# A helical minibinder against cytochrome b562

The starting design is an 80-residue minibinder that lays two helices against cytochrome b562 from Bdellovibrionales. Structures and effects alike come from computation, and none has been measured at the bench.

Target sequence: MRKFFALTLMTLTMVTTAAFAQDAGPAAGSLKHNMKEAGTLFKAIGATIADTTKNADNAQRAGQMADLFKLALNQTPDHLSEIPEAQRAEALKGYQEMIQKVIDHSLALQQAFLNNDNATAATIYKEMKELKSDGHDQYDP

Starting design: MSEEEIEKIYEKQLKIIYESIKKEFEEDIKRGIPKEEVYQKLKFQLEAYLSILEDQIKSSPTLRELAKELEELMKEIESA

Folding the sequences together gives this model.
Amino acid sequence: MRKFFALTLMTLTMVTTAAFAQDAGPAAGSLKHNMKEAGTLFKAIGATIADTTKNADNAQRAGQMADLFKLALNQTPDHLSEIPEAQRAEALKGYQEMIQKVIDHSLALQQAFLNNDNATAATIYKEMKELKSDGHDQYDP
Amino acid sequence: MSEEEIEKIYEKQLKIIYESIKKEFEEDIKRGIPKEEVYQKLKFQLEAYLSILEDQIKSSPTLRELAKELEELMKEIESA
Repeated sequence: MRKFFALTLMTLTMVTTAAFAQDAGPAAGSLKHNMKEAGTLFKAIGATIADTTKNADNAQRAGQMADLFKLALNQTPDHLSEIPEAQRAEALKGYQEMIQKVIDHSLALQQAFLNNDNATAATIYKEMKELKSDGHDQYDP
Repeated sequence: MSEEEIEKIYEKQLKIIYESIKKEFEEDIKRGIPKEEVYQKLKFQLEAYLSILEDQIKSSPTLRELAKELEELMKEIESA
């Protein structure tokens, strides 16, 4: 009887430890984590971009991306700390303008899926792919 | 998911795109939209889809064949 309580407690501890052990990458809630999560959603949308039976799921994914980018809007890119202090305000403004564009595209993408307008969704998706590439090169150390 | 299952997902995408282009061309022509305007719109749409699916198309002879069929459809539309 008493040995079963010890095993139950160890099982709960192992579940918690396994969750933290899997997070060898960026910390949860960080800019890098939020951008990685947004990237996962973006890839899932691309795999079903033309399939109208997936439009409801992809609208939800696009909304989740917009939420993650809204969090990123209030975060500071790692590269900013490497810029001389006098130039940081302008660099931060450029970062925020880029993130706002991606938010606007994510919401437009969501609306295109809700309208079953997959051709418009594809155009927006391609534009977002180009913005992600530019943002990654500038703001991801 | 197996490579065959992944390929079938993208195969479905390209077939959906093909039928959508055919349908939209027929509908737009019926509505009286000038053929050159319809062609340019559909060309722009297809270029976006192919850019999105580029990596998968490059990796699969089956998907390359379907992409070639889409390009031939656009040639038929251009010359219609």

Binder helix 1 runs along target A47 to D51, where a helix gives way to a loop. Its Y10, Q13, I16 and I17 rest on this stretch, and its K12 forms a salt bridge with target D51. Binder helix 2 follows the target helix from N118 to K129, with binder Y49 and I52 also reaching across to target I49. Each variant is compared with the reference, the best design up to that point.

## The loop and the neighbouring helix

The first change, I16N, replaces a helix 1 isoleucine lying against target A50 and D51. The modelled interaction gets much weaker. No reliable binding pose emerges, perhaps because a polar amide makes a poor cover for the alanine's methyl group.

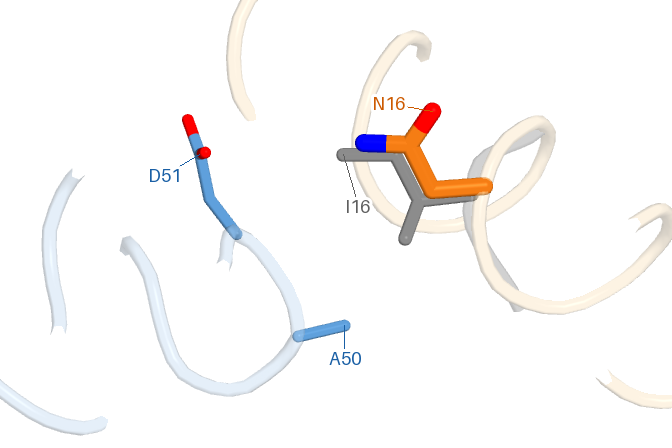
I16N laid onto the earlier pose beside target A50 and D51, with the old side chain gray, the new one orange and target residues blue. Dashes in these pictures mark polar contacts in a single prediction; a bond that most other predictions lack is treated as absent in the text.

Q45D alters a helix 2 glutamine that touches target A119. This variant is superior by the score and becomes the reference. The aspartate touches the same alanine, so the contacts leave the gain unexplained.

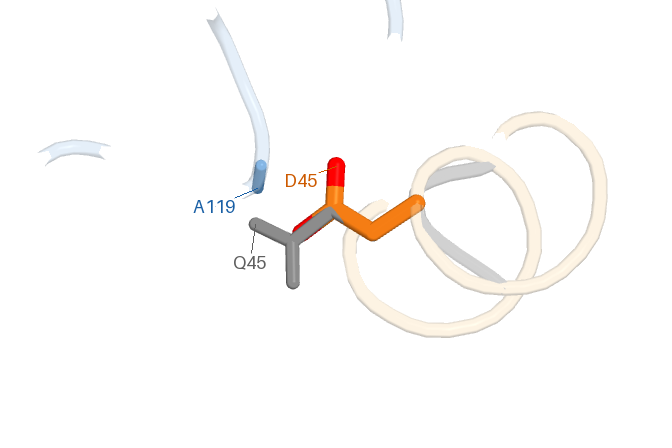
Q45D beside target A119, with the old binder laid onto the new pose.

S51F and I52V come together on helix 2, where the serine meets target K126 and the isoleucine meets target I49, A122 and Y125. The pair is predicted to be helpful, and both are carried forward. Binder F51 lies against target K126 and K129, while V52 keeps the isoleucine's partners and adds target G46. The ring plausibly suits the lysines' long hydrocarbon stems, though neither change can be credited alone.

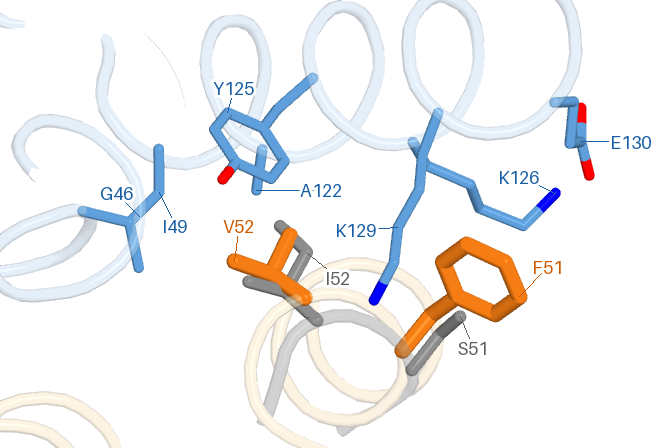
S51F and I52V among target G46, I49, A122, Y125, K126 and K129.

F44L and A48K replace the binder residues resting on target T123 and A122, respectively. The result is far inferior by the score, and its placement is uncertain. Lysine may be too long for the alanine's spot, but the loss of the aromatic ring could also matter.

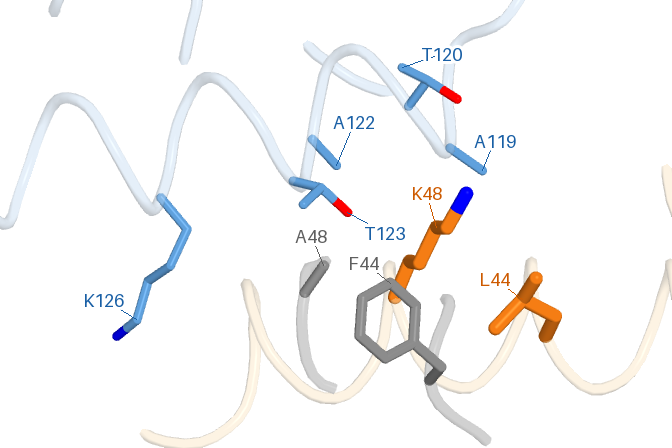
F44L and A48K near target A122, T123 and K126.

## Around target G46 to A50

L53W enlarges a helix 2 leucine that only grazes target G46 and I49, while S59E alters a serine with no lasting target contact. Together they are predicted to be very harmful. The tryptophan hydrogen-bonds to the backbone of target G46 and lies on target I49 and A50, and E59 stays clear of the target. Elsewhere, contacts shift: binder Q13 now presses on target A50, while binder I17 loses it. The large ring may be crowding its neighbours.

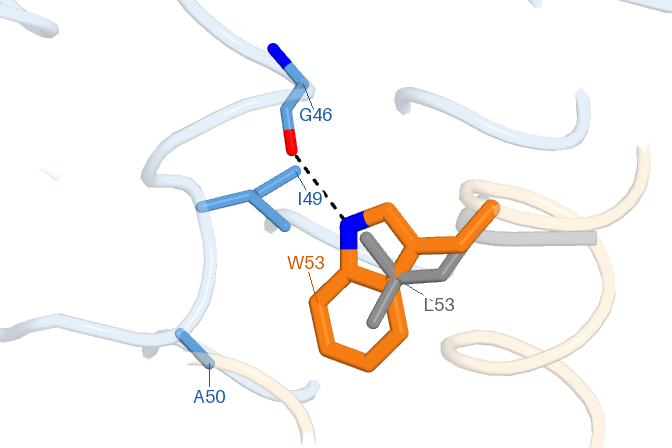
L53W beside target G46, I49 and A50.

The next variant pairs L53W, again replacing that lightly touching leucine, with K15R, at a helix 1 lysine that has no regular partner on the target. The modelled interaction weakens sharply. Without a dependable pose, the two effects cannot be separated.

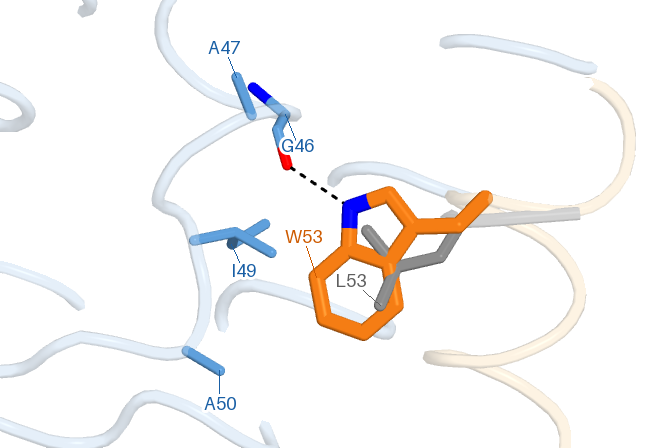
L53W near target G46, A47, I49 and A50.

Q13G removes a helix 1 side chain that touches target A47 and T48 and hydrogen-bonds to the backbone of target I49, A50 and D51. It comes with R31A, at an arginine lacking steady target contact. This variant is inferior by the score. Glycine merely brushes target A50 and binder A31 makes no steady contact, so the lost hydrogen bonds are a likely cost.

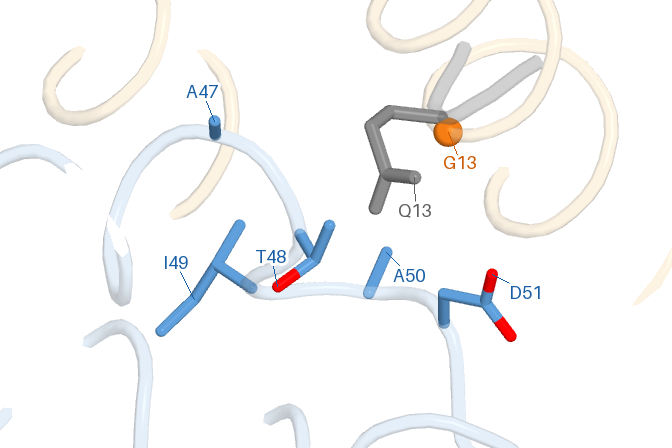
Q13G along target A47 to D51.

Q13G is then combined with L53W, replacing both the loop-binding glutamine and the leucine at the edge of target G46 and I49. The modelled interaction gets stronger, and this pair enters the reference. Binder W53 bonds to the backbone of target G46 and covers target I49 and A50. Binder V52 gains a backbone hydrogen bond to target K129 but leaves target I49, and binder Y49 packs less against target N118.

Each change loses ground with its other partners, which suggests that they depend on each other. Glycine may vacate the space the tryptophan needs, while the tryptophan makes up for the glutamine's contacts.

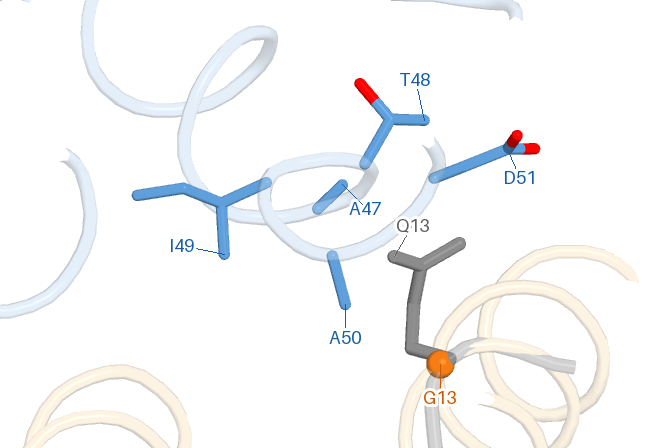
Q13G beside target T48, I49, A50 and D51.

## The helical face from target N118 to E130

D45N neutralizes the binder aspartate on target A119, and F51K replaces the ring lying across target K126, K129 and E130. The combination is predicted to do considerable harm. N45 keeps its contact, whereas K51 packs only against target K126, though the backbone bond to target K129 survives. Reduced packing and a positive charge among lysines are plausible causes, and the lost aspartate may contribute.

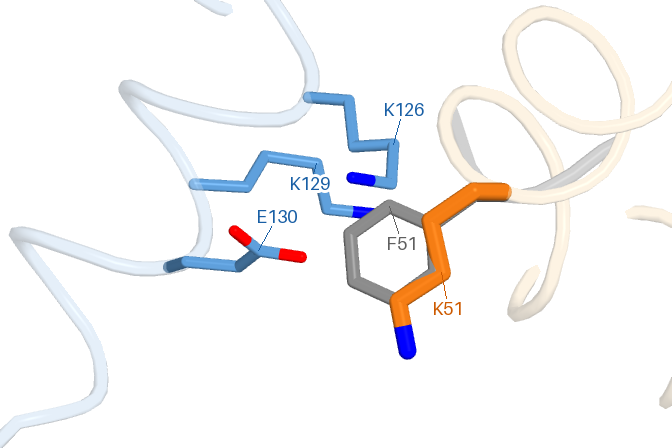
F51K facing target K126, K129 and E130.

Y49D acts on a binder tyrosine that spans target I49, A50, A119 and A122 and hydrogen-bonds to the backbone of target N118 and A119. By the score it is far inferior, and no convincing pose remains. A short, charged side chain probably cannot bridge these largely nonpolar surfaces.

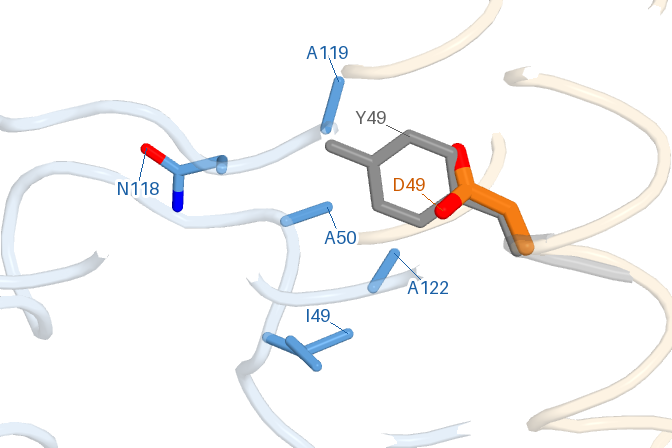
Y49D laid onto the earlier pose, with target I49, A50, N118, A119 and A122.

A48H puts a ring where the binder's methyl group meets target A122. The modelled interaction becomes far weaker, with no well-defined placement. The helices likely approach too closely here to admit histidine.

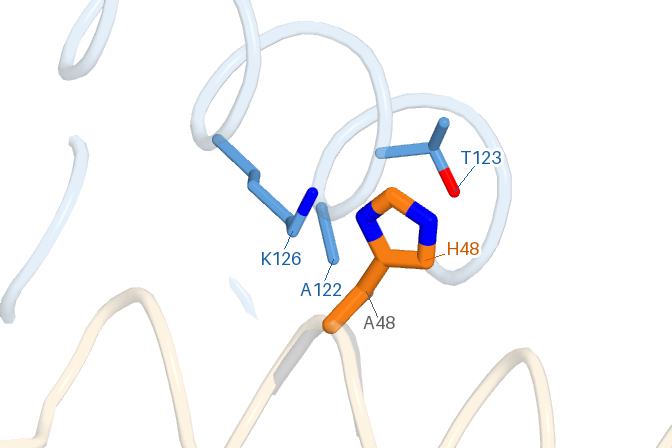
A48H laid onto the earlier pose, near target A122, T123 and K126.

A48W replaces the same alanine on target A122, alongside V52D at the valine touching target G46, A122 and Y125. These changes are predicted to be strongly harmful. The complex cannot be placed with confidence, and either excess bulk or a charge in a nonpolar site could be responsible.

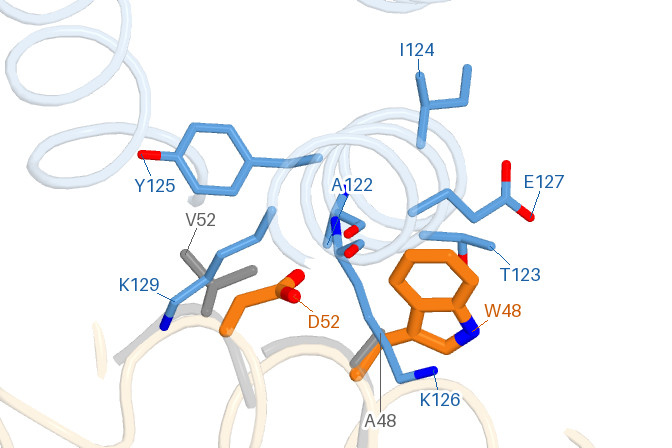
A48W and V52D laid onto the earlier pose, near target A122, Y125, K126 and K129.

## Across the two target segments

I9T changes a helix 1 isoleucine resting on target A47, while Y49D again removes the tyrosine bridging the target's loop and helix. The variant is markedly inferior by the score and lacks a reliable pose. Y49D does this alone, so little can be learned about threonine.

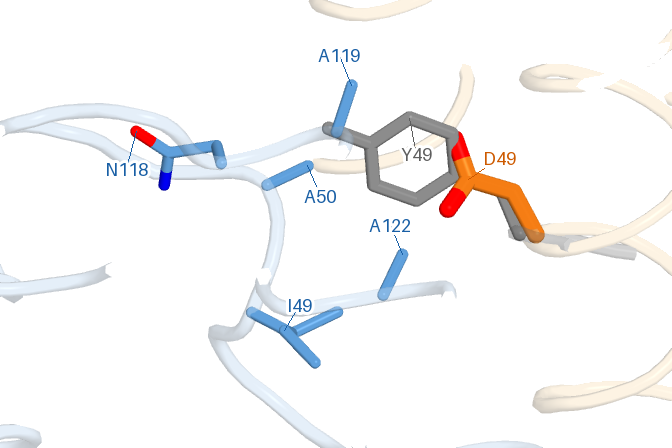
Y49D laid onto the earlier pose, between target I49 and A50 and target N118, A119 and A122.

I9V shortens the binder residue on target A47, and I16N replaces the one on target A50 and D51. A much weaker interaction is modelled, again with uncertain placement. This echoes the earlier I16N result and leaves the valine's effect unknown.

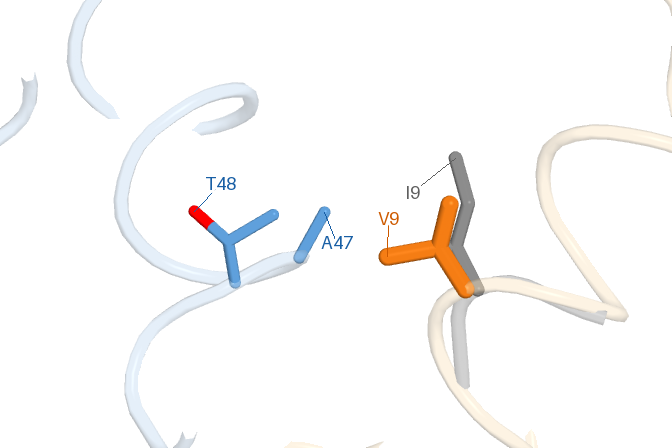
I9V laid onto the earlier pose, beside target A47 and T48.

Y49F removes the hydroxyl from the tyrosine bonded to the backbone of target N118 and A119, and F51D replaces the ring on target K126, K129 and E130. The predicted harm is large. Binder F49 retains the packing but loses the hydrogen bonds, and binder D51 packs only on target K126. Target K129 keeps its bond to that residue's backbone but loses its hydrogen bond with binder V52 and its salt bridge with binder E54. Either change may be costly; an acid near the lysines is evidently not enough to compensate.

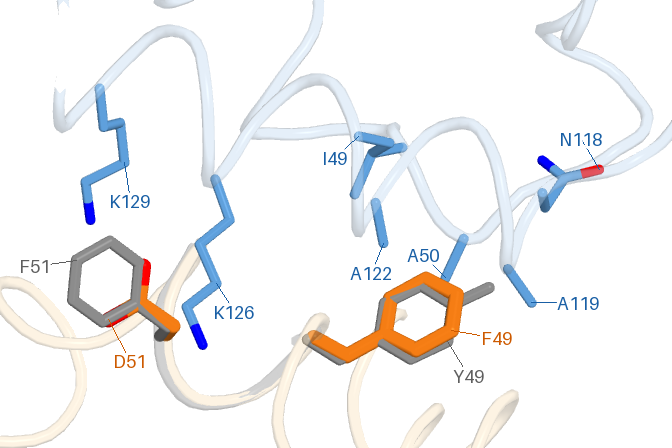
Y49F and F51D with target I49, A50, N118, A119, K126 and K129.

## Beside target A122 to K129, and at A47

F51W exchanges the phenyl ring on target K126, K129 and E130 for an indole. It is far inferior by the score and yields no trustworthy pose. Size and shape appear to matter here, beyond being aromatic.

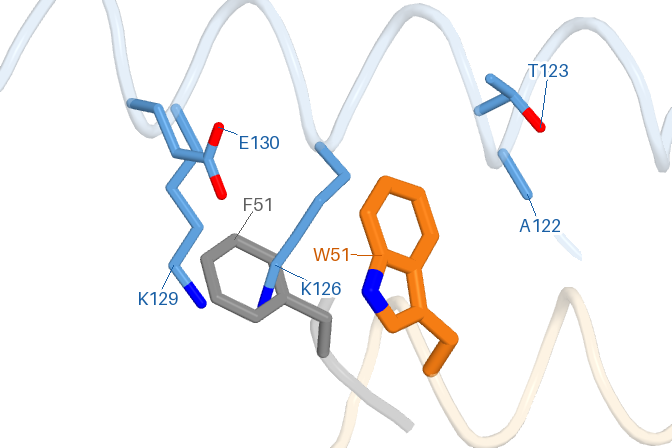
F51W near target K126, K129 and E130.

A48L gives the alanine on target A122 a larger aliphatic side chain. The modelled interaction gets substantially weaker. Leucine touches target A122, T123 and K126, but binder F44 loses target T123, binder D45 loses target A119, and binder Y49 loses its bond to target N118. The extra bulk seems to wedge the helices apart, consistent with the other replacements at this position.

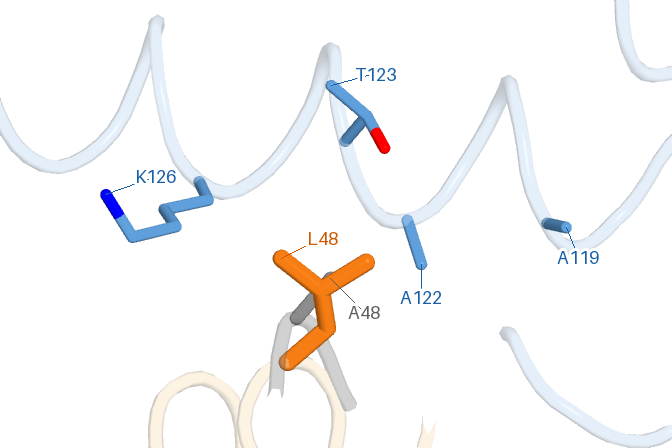
A48L against target A119, A122, T123 and K126.

I9Y and F44Y place tyrosines at the binder positions touching target A47 and T123. The pair is predicted to be harmful. Binder Y9 adds target T48 and Y44 keeps target T123, so the contacts offer no clear reason.

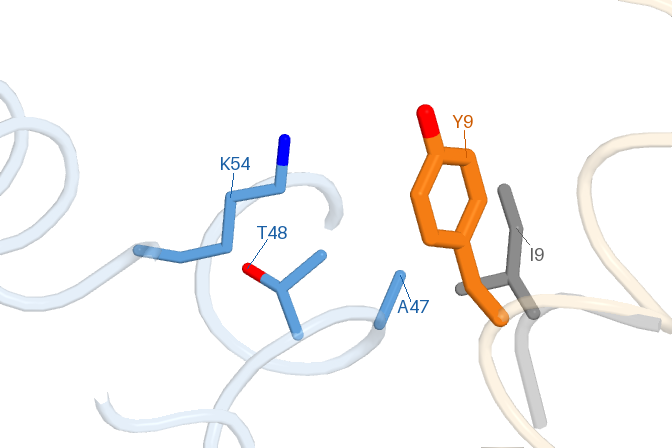
I9Y beside target A47, T48 and K54.

## What the target asks of a binder

The best design carries Q13G, Q45D, S51F, I52V and L53W. It is far superior to the start by the score, and its interface is predicted with confidence.

Final design: MSEEEIEKIYEKGLKIIYESIKKEFEEDIKRGIPKEEVYQKLKFDLEAYLFVWEDQIKSSPTLRELAKELEELMKEIESA

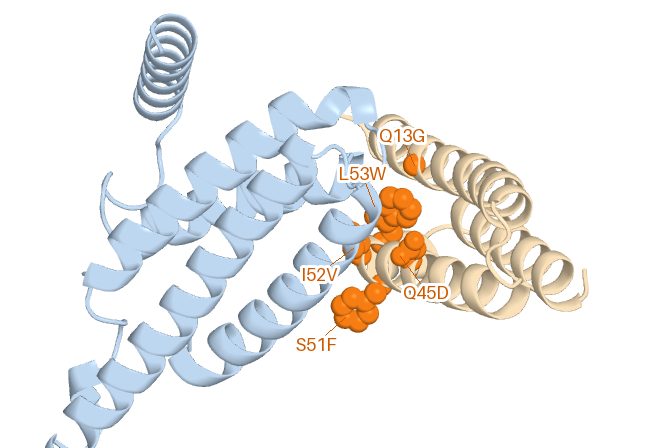
The final complex, with the target pale blue, the binder pale orange and side chains that differ from the start as orange spheres.

The predictions favor close, mostly nonpolar packing, supported by hydrogen bonds to the target backbone. At the centre, they favor binder Y49 bridging the target's loop and helix, with a small alanine at binder position 48 against target A122. Binder I16 suits target A50 and D51, and aspartate is preferred to glutamine at position 45, opposite target A119. Binder F51 across the target's lysines and V52 beside target Y125 are supported as a pair. So are binder W53, against target G46, I49 and A50, and the glycine at position 13 that may make room for it.

The predictions argue against bulk at binder position 48, asparagine at 16, aspartate at 49 and tryptophan at 51. Less directly, they also disfavor a charge at 51 and W53 with Q13 still in place. Added contacts deserve caution when they displace those of neighbouring residues.